Client: The target is the SH3b domain-containing protein from Orenia metallireducens, possibly one domain of a longer chain. Its sequence: MLTLTAWAKQLFFIKVNQEKLRIEPNGRAIATLPKNTQVEIIGSTDKWIKVKVEGWISKESISNDLPDDKDEKIISPGFVYRAIKLRGNNGRINISGKLTNQTGKDYQLTTFIIRLYNNSGSPIGTSYIHINNFANNQTKPFNVTTAGYLSQVDDYSIEFEGGI
Client: The starting binder is a 79-residue helical minibinder. Its sequence: DEEKIKFYRKFLEMIRRVAEEAEGGSPAVREDALEEAQFFQDFAQRLRAQPEKNSEEALELLDQIEEEAQALERRLRSQ

The two are predicted to dock like this:
């Protein structure tokens, strides 16, 4: 049984015409896999399978010019967020993360808006982040809560509303 | 001063958005709106305590922010 196959990957194939590959369970789609795409199962949850897809792409399609902190996302006019986590509990969604002020300006108060979107791209919730005394180059954690169900959230955005 | 006025006007827009989203909302949505209304009131009160840092127009906007936030809080508590 195990001589040749003991070291082989266990391989599976997409059985539907187009299956979305997501960044996390029930999260934002990052690619679409056609029927018969070969996948390797590398993890699972109750309803989701984490997979690995092996293949070749054009060299001209990639770059090694990564940002210094590739987990960071930039908000105009110079705020950066990272480590975003959404957790659902009993009709409420807790949203936490870290914001860094790289605007070159010290703020007495800054306000950011978080919008949540469903799988159709429709807005389903709004929350606000208020950060007092947000100095340039400072990183501050935030933790906010909004009404809703995490299972309905497909994506989110964070924008700077304003500050003084 | 122009930047402050722009920001205070955005705060009014936020209060109105919070009020609109809370209308007909669940108890959880109304509770979130109540916390925001209290934040807006506290913010306006703190900045009015330093009137020399705000123009007359900016102070009027702060008064309006506090008034609309208080009205929102009263409406939420009556439901």
């Amino acid at each position: 049984m195990l001589t040749l196959t003991a070291w082989a990957k266990q391989l599976f194939f997409i059985k539907v015409n187009q299956e979305k590959l997501r960044i996390e369970p029930n999260g934002r789609a990052i690619a679409t896999l056609p029927k018969n795409t070969q996948v390797e199962i590398i993890g699972s949850t109750d309803k989701w399978i984490k997979v690995k897809v092996e293949g070749w792409i054009s060299k001209e399609s990639i770059s090694n010019d990564l940002p210094d902190d590739k987990d960071e996302k930039i908000i105009s006019p110079g705020f950066v967020y990272r480590a975003i986590k959404l957790r659902g509990n009993n009709g409420r969604i807790n949203i936490s993360g870290k914001l860094t002020n790289q605007t070159g300006k010290d703020y007495q108060l800054t306000t950011f808006i978080i919008r949540l979107y469903n799988n159709s791209g429709s807005p389903i919730g709004t929350s606000y982040i208020h950060i007092n005394n947000f100095a340039n180059n400072q990183t501050k954690p935030f933790n906010v809560t909004t009404a809703g169900y995490l299972s309905q959230v497909d994506d989110y955005s964070i924008e700077f509303e304003g500050g003084i | 001063d122009e930047e402050k006025i722009k920001f205070y006007r955005k705060f009014l827009e936020m209060i109105r958005r919070v009020a609109e989203e809370a209308e007909g909302g669940s108890p959880a949505v109304r509770e979130d709106a109540l916390e925001e209304a209290q934040f807006f009131q506290d913010f306006a009160q703190r900045l009015r305590a330093q009137p020399e840092k705000n123009s007359e127009e900016a102070l009027e906007l702060l008064d309006q922010i506090e008034e609309e936030a208080q009205a929102l809080e009263r409406r939420l508590r009556s439901q």
Client: How does it sit on the target?

Consultant: Everything here, poses and outcomes alike, is a structure prediction model's opinion of the interface, not a laboratory measurement. In that model, two binder helices lie across target strands. On helix 1, Phe7, Phe11 and Met14 cover a greasy patch that includes the target's Leu109 and Ile164, while Glu3 forms a salt bridge with the target's Lys105. Arg17 hydrogen-bonds to the target's Tyr128 despite having the like-charged Arg115 nearby. On helix 2, Asp32 pairs with the target's Arg92, Glu36 hydrogen-bonds to His130, and Phe39 and Phe43 add more greasy surface.

Client: The first round is Lys10Arg+Arg17Lys+Glu21Thr, all on helix 1. Has predicted binding improved over the working design?

Consultant: Before the change, Lys10 only grazes the target's Glu161, Arg17 bonds to Tyr128 and Glu21 bonds to Thr126. No, predicted binding is on a par, and the working design stays as it is. Arg10 now hydrogen-bonds to Glu161's backbone, but Lys17 loses the Tyr128 bond and Thr21 has no lasting contact. One polar contact gained may offset those lost.

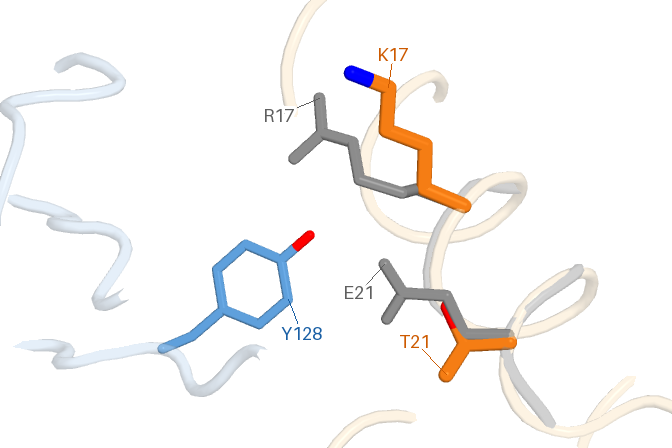
Close-up of Arg17Lys and Glu21Thr near the target's Tyr128, with the old side chains gray, the new ones orange and the target blue; the old binder is laid onto the new pose. The close-ups each come from a single predicted structure, whose polar contacts are dashed; some don't hold up in repeat predictions, and the text doesn't count them.

Client: Next is Leu47Asn, on helix 2. Would that be a step backward?

Consultant: Leu47 sits at the margin, just brushing the target's Gln108 and Ile164. No, it is a predicted step forward, and Asn47 is carried into the working design. Asn47 makes no steady contact, so the contacts don't explain the gain. Perhaps a polar side chain simply suits a spot where a greasy one finds little to cover.

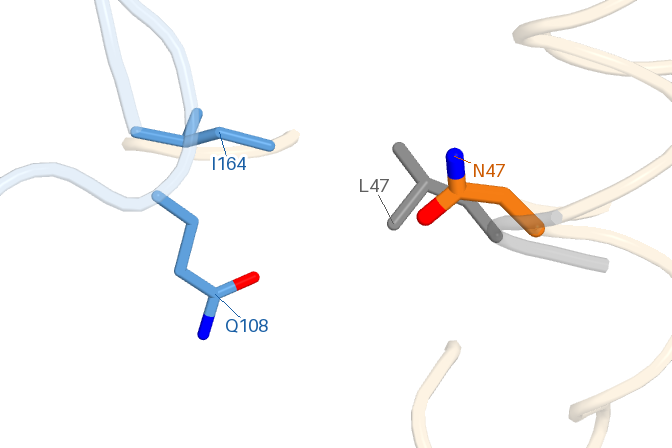
Close-up of Leu47Asn with the target's Gln108 and Ile164.

Client: Then Phe7Leu+Asp32Glu+Glu36His. Does this variant gain or lose predicted affinity?

Consultant: Phe7 lies against the target's Leu109, Gly162, Gly163 and Ile164. Asp32 holds Arg92, touches Thr146 and bonds to Ala147's backbone; Glu36 rests on Tyr128 and bonds to His130. The variant is predicted to lose affinity, by a wide margin, so the working design is kept. Leu7 no longer reaches Leu109, Glu32 keeps only Thr146, and His36 keeps only Tyr128. Elsewhere, Arg17 loses a salt bridge with Glu161. The loss of several charged and polar contacts probably hurts, though the three changes can't be separated.

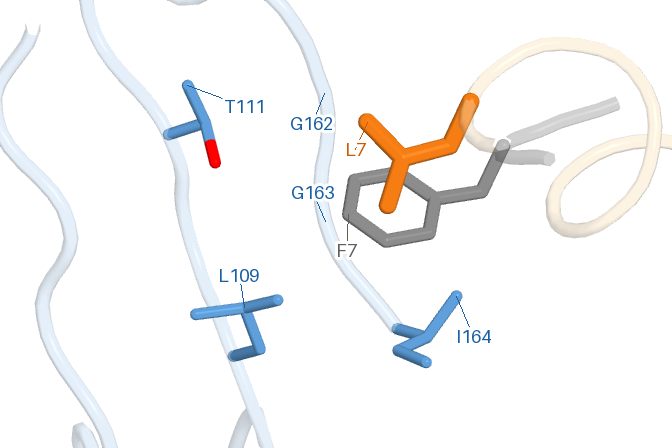
Close-up of Phe7Leu with the target's Leu109, Thr111, Gly162, Gly163 and Ile164.

Client: The next round is Glu3Asp+Phe7His+Phe39Val. Has predicted binding improved?

Consultant: Glu3 pairs with the target's Lys105, Phe7 covers the Leu109 and Ile164 patch, and Phe39 lies on Leu109 and His130. No, binding is predicted to decline sharply, and the working design stands. The model no longer places this binder with any confidence, so new contacts can't be read. Swapping one phenylalanine for a more polar ring and another for a smaller side chain may strip away too much greasy surface, but no single change can be blamed.

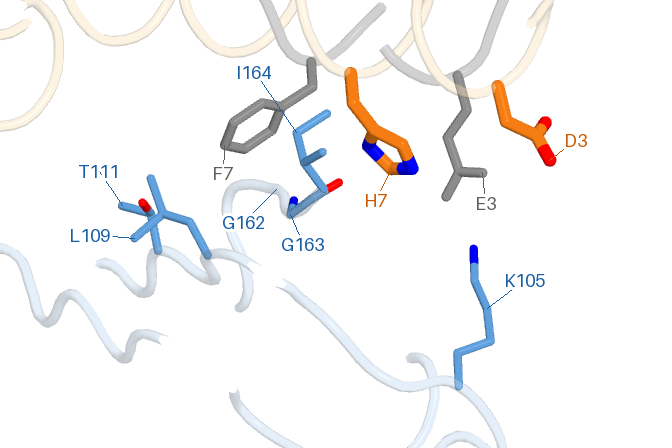
Close-up of Phe7His and Glu3Asp with the target's Lys105, Leu109, Thr111, Gly162, Gly163 and Ile164.

Client: Now a single change on helix 1, Phe11Glu. A step backward?

Consultant: Phe11 lies against the target's Leu109. Yes, binding is predicted to worsen, and the change is not kept. Glu11 merely skims Leu109, and Phe43 on helix 2 loses its hold on Ile164. The likely reason is that a charged side chain is a poor partner for a greasy leucine.

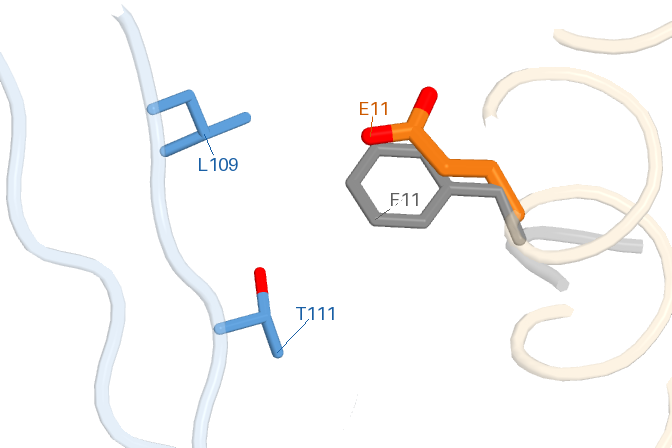
Close-up of Phe11Glu with the target's Leu109 and Thr111.

Client: Met14Ile, one turn further along helix 1. Does it gain or lose predicted affinity?

Consultant: Met14 touches the target's Thr111, Tyr128 and Glu161. It is predicted to gain affinity, so Ile14 joins Asn47 in the working design. Ile14 keeps Tyr128 and Glu161 but gives up Thr111, and Phe43 again loses Ile164. Fewer contacts don't explain a gain; all that can be said is that the side chain facing Tyr128 is still greasy.

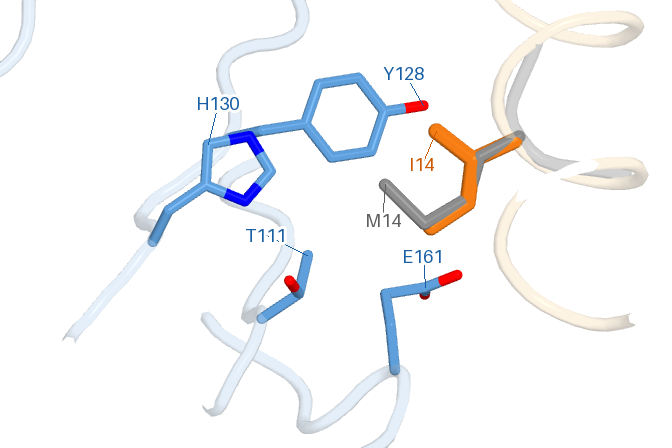
Close-up of Met14Ile with the target's Thr111, Tyr128, His130 and Glu161.

Client: Ala28Pro, on helix 2. Is predicted binding better than the working design's?

Consultant: Ala28 hydrogen-bonds to the target's Arg92 through its own backbone and rests on Ala147. No, the prediction is level, and Ala28 stays. Pro28 keeps both contacts, which probably accounts for the tie.

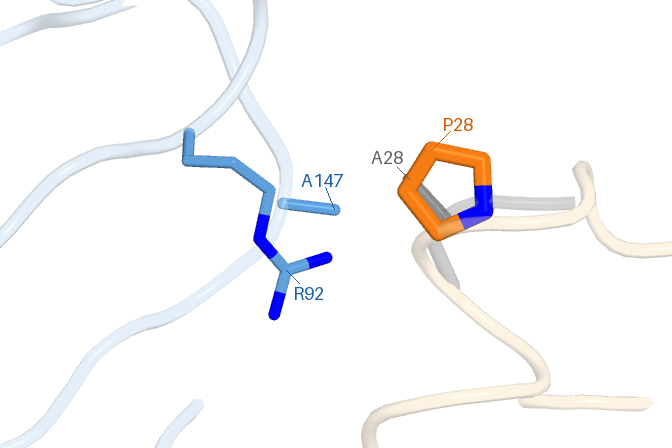
Close-up of Ala28Pro with the target's Arg92 and Ala147.

Client: Its neighbor next: Val29Ala. Would that be a step backward?

Consultant: Val29 makes only light contact with the target's Ala147. No, it is more like standing still by the model's estimate, and Val29 remains. Ala29 touches Ala147 just as lightly, so trimming the side chain seems to cost little here.

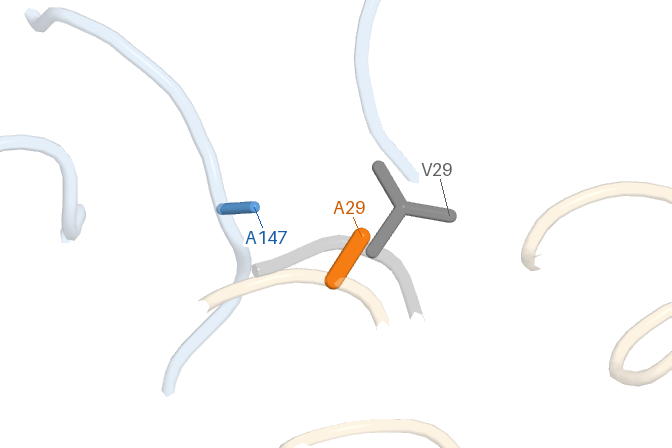
Close-up of Val29Ala with the target's Ala147.

Client: Lys10Asn, alone this time. Gain or loss in predicted affinity?

Consultant: In the working design Lys10 now lies firmly against the target's Glu161. The variant is predicted to lose affinity, and Lys10 is kept. Asn10 does hydrogen-bond to Glu161's backbone, but it has no positive charge to offer that acidic residue, which may be why the bond doesn't make up the difference.

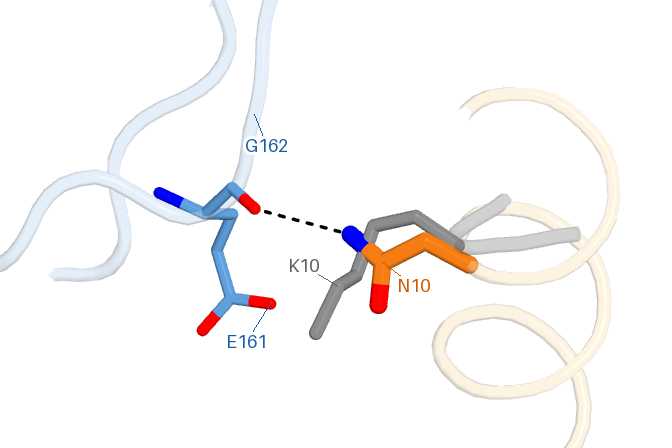
Close-up of Lys10Asn with the target's Glu161 and Gly162.

Client: Then three on helix 1: Lys10His+Phe11Ile+Ile14Tyr. Does predicted binding improve?

Consultant: Lys10 touches the target's Glu161, Phe11 covers Leu109, and Ile14 rests on Tyr128 and Glu161. No, it is predicted to fall a long way, and the working design is unchanged. The model can't settle on a pose, so there are no new contacts to trust. Changing three neighboring contact residues at once, including a much bulkier one at 14, may be more than this surface accepts; which matters most is unknown.

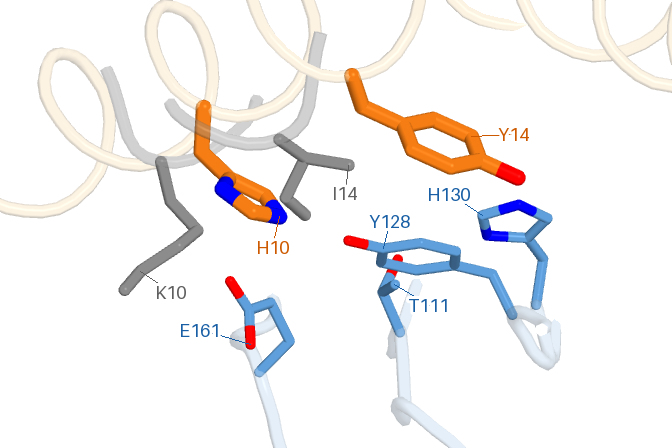
Close-up of Ile14Tyr and Lys10His with the target's Thr111, Tyr128, His130 and Glu161.

Client: Glu36Phe, in the middle of helix 2. A step backward?

Consultant: Glu36 rests on the target's Tyr128 and hydrogen-bonds to His130. Yes, and a large one by prediction, so Glu36 stays. No reliable pose remains to show what Phe36 does. Phenylalanine can't supply the hydrogen bond to His130, which is the likeliest cost.

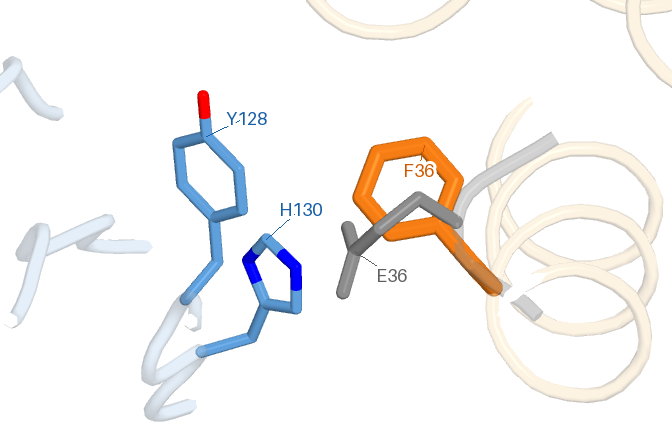
Close-up of Glu36Phe with the target's Tyr128 and His130.

Client: Arg17Phe, on helix 1. With Arg115 so close, does losing the positive charge gain or lose predicted affinity?

Consultant: Arg17 does sit near that like charge, but it also bonds to Tyr128 and forms a salt bridge with the target's Glu161. The variant is predicted to lose affinity, and Arg17 is retained. Phe17 lies on Thr126 instead. Phe43 regains Ile164, but Ile14 loses Glu161 and Val18 loses Tyr128. Arginine's polar and charged contacts seem to be worth more than relief from Arg115.

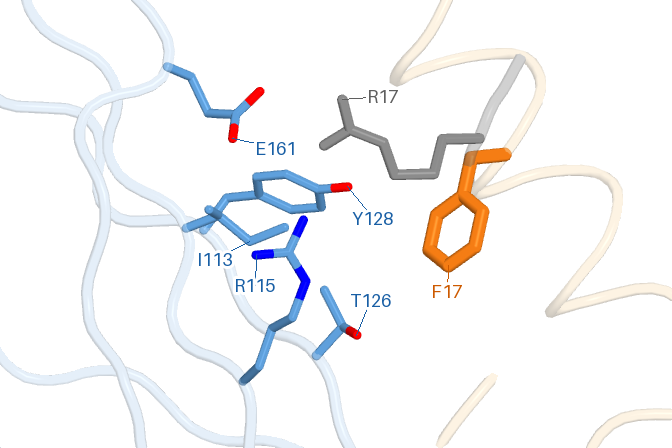
Close-up of Arg17Phe with the target's Ile113, Arg115, Thr126, Tyr128 and Glu161.

Client: Back to position 36 with Glu36Val. Has predicted binding improved?

Consultant: The old contacts are the same, Tyr128 and the bond to His130. No, a steep decline is predicted, and Glu36 stays again. Confidence in the pose is lost here too. Valine is much smaller than phenylalanine but equally unable to hydrogen-bond through its side chain, so missing polarity is a better explanation than size.

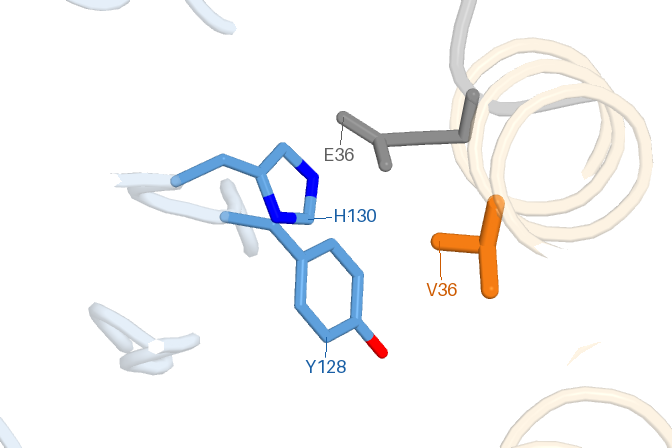
Close-up of Glu36Val with the target's Tyr128 and His130.

Client: Next, Phe7Leu+Ala28Pro+Asp32Pro. Would this be a step backward?

Consultant: Phe7 covers the target's Leu109, Gly162, Gly163 and Ile164. Ala28 has its backbone bond to Arg92 and touches Ala147. Asp32 holds Arg92, touches Thr146 and bonds to Ala147's backbone. No, it is a predicted step forward, and all three changes enter the working design. Leu7 keeps everything but Leu109, Pro28 rests on Arg92 and Ala147, and Pro32 just brushes Thr145 and Thr146. Ile14 also loses Glu161. On paper contacts are lost, so they don't explain the gain. Ala28Pro alone came out level, which leaves the credit with Phe7Leu, Asp32Pro or the combination.

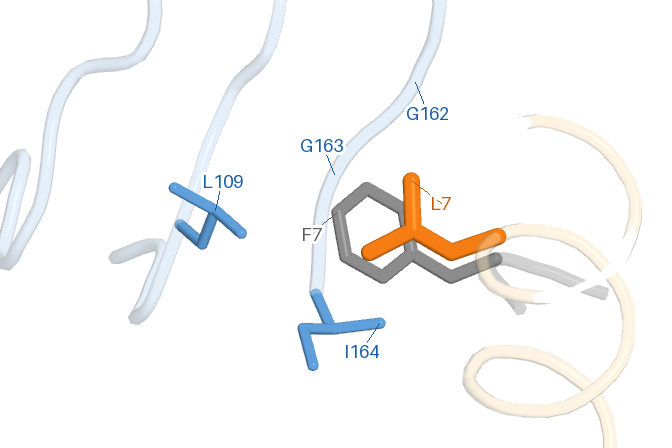
Close-up of Phe7Leu with the target's Leu109, Gly162, Gly163 and Ile164.

Client: From there, Phe11Leu+Arg17Phe+Pro32Val. Gain or loss in predicted affinity?

Consultant: Phe11 lies on the target's Leu109, Arg17 bonds to Tyr128 near Arg115, and Pro32 skims Thr145 and Thr146. A heavy loss is predicted, and the working design holds. Leu11 only grazes Leu109 and Thr111, Phe17 rests on Thr126 and Tyr128, and Val32 touches what Pro32 did. Tyr8 gains Ile164, without rescuing the variant. Arg17Phe was already unfavorable alone, and a thinner greasy contact at 11 may add to it.

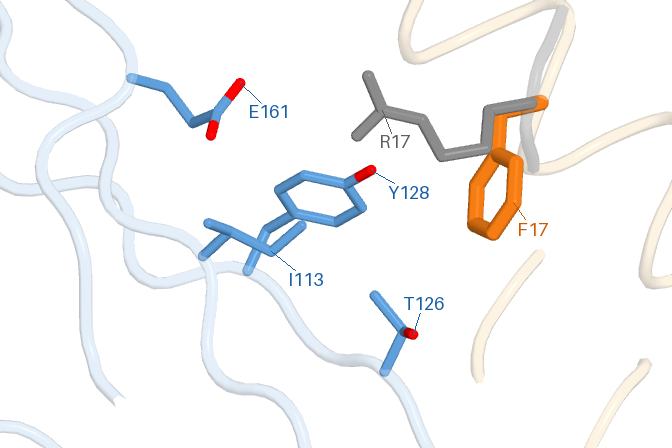
Close-up of Arg17Phe with the target's Ile113, Thr126, Tyr128 and Glu161.

Client: Asn54Gln, in a binder loop. Does it improve predicted binding?

Consultant: Asn54 has no steady contact with the target. No, the prediction is on a par, and Asn54 stays. Gln54 has no contact either, so one polar side chain replaces another away from the interface.

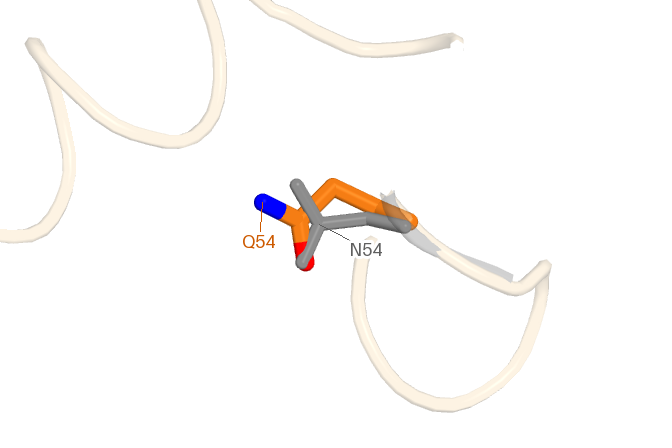
Close-up of Asn54Gln, with no target residue near enough to be drawn.

Client: Arg9Lys, on helix 1. A step backward?

Consultant: Arg9 also has no steady target contact. No, the model sees no real difference, and Arg9 is kept. Lys9 keeps the positive charge and is equally out of reach.

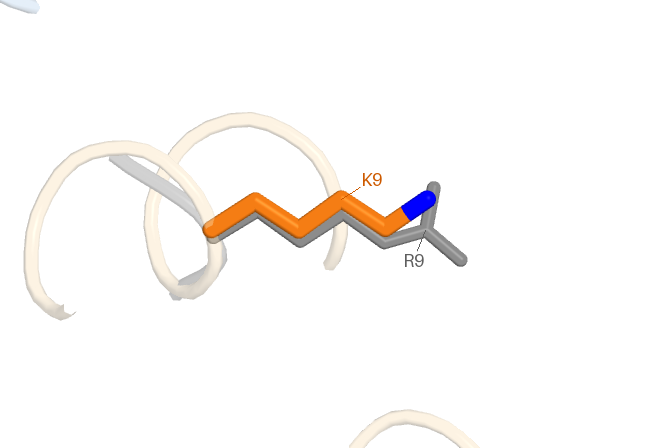
Close-up of Arg9Lys, with no target residue near enough to be drawn.

Client: And Val29Ala again, now on the newer working design. Gain or loss?

Consultant: Val29 now rests squarely on the target's Ala147, where earlier it only skimmed it. This time the variant is predicted to lose affinity, and Val29 stays. Ala29 goes back to a light touch, while Pro32 picks up Thr145. The smaller side chain probably gives up greasy contact that the earlier design never had.

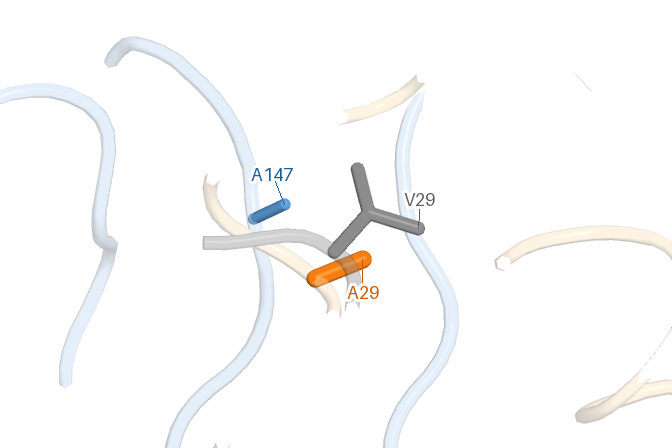
Close-up of Val29Ala with the target's Ala147.

Client: Which design ends up best?

Consultant: The one that came from Phe7Leu+Ala28Pro+Asp32Pro, which also carries Leu47Asn and Met14Ile. It is predicted to bind far better than the start, in a pose the model trusts. Glu31 now forms a salt bridge with the target's Arg92, the residue Asp32 used to hold.
Consultant: The final sequence: DEEKIKLYRKFLEIIRRVAEEAEGGSPPVREPALEEAQFFQDFAQRNRAQPEKNSEEALELLDQIEEEAQALERRLRSQ

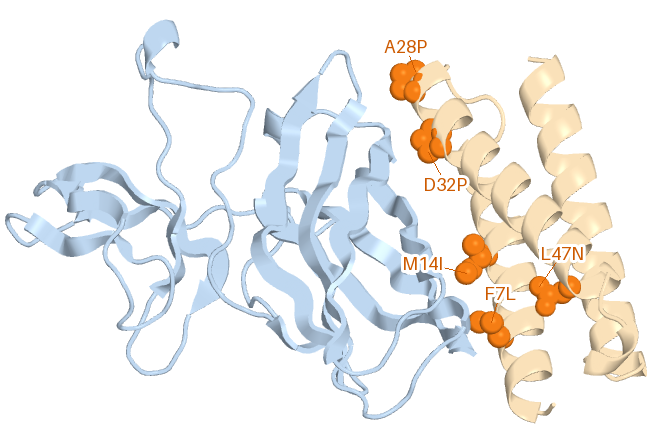
The whole final complex, with the target pale blue, the binder pale orange and the side chains that differ from the start shown as orange spheres.

Client: So what does this target want from a binder?

Consultant: The predictions favor a greasy center with polar and charged contacts around it. Position 11 should stay phenylalanine against Leu109: glutamate is unfavorable alone, and isoleucine and leucine appear only in losing combinations. Position 14 favors isoleucine beside Tyr128, while tyrosine there was tried only in a losing trio. Position 7 accepts leucine in the best design, though its own effect is never isolated. Phe39 also looks worth keeping, on weaker evidence.

Around that center, position 36 most clearly needs its glutamate, for Tyr128 and His130; both greasy replacements fail badly on their own. Position 10 favors a long, positive side chain near Glu161, and position 17 favors arginine over phenylalanine, even beside Arg115. Glu3 pairs with Lys105, but its value is untested alone. On helix 2, position 28 takes alanine or proline, and valine at 29 matters once it rests firmly on Ala147. Proline at 32 belongs to the best combination, with its own share unknown. At the margin, position 47 favors asparagine over leucine.

What to avoid, then, is charge against Leu109, greasy side chains in place of Glu36 or Arg17, and counting contacts as if more were always better: several predicted gains came with fewer. Whether any of these designs really binds remains to be tested.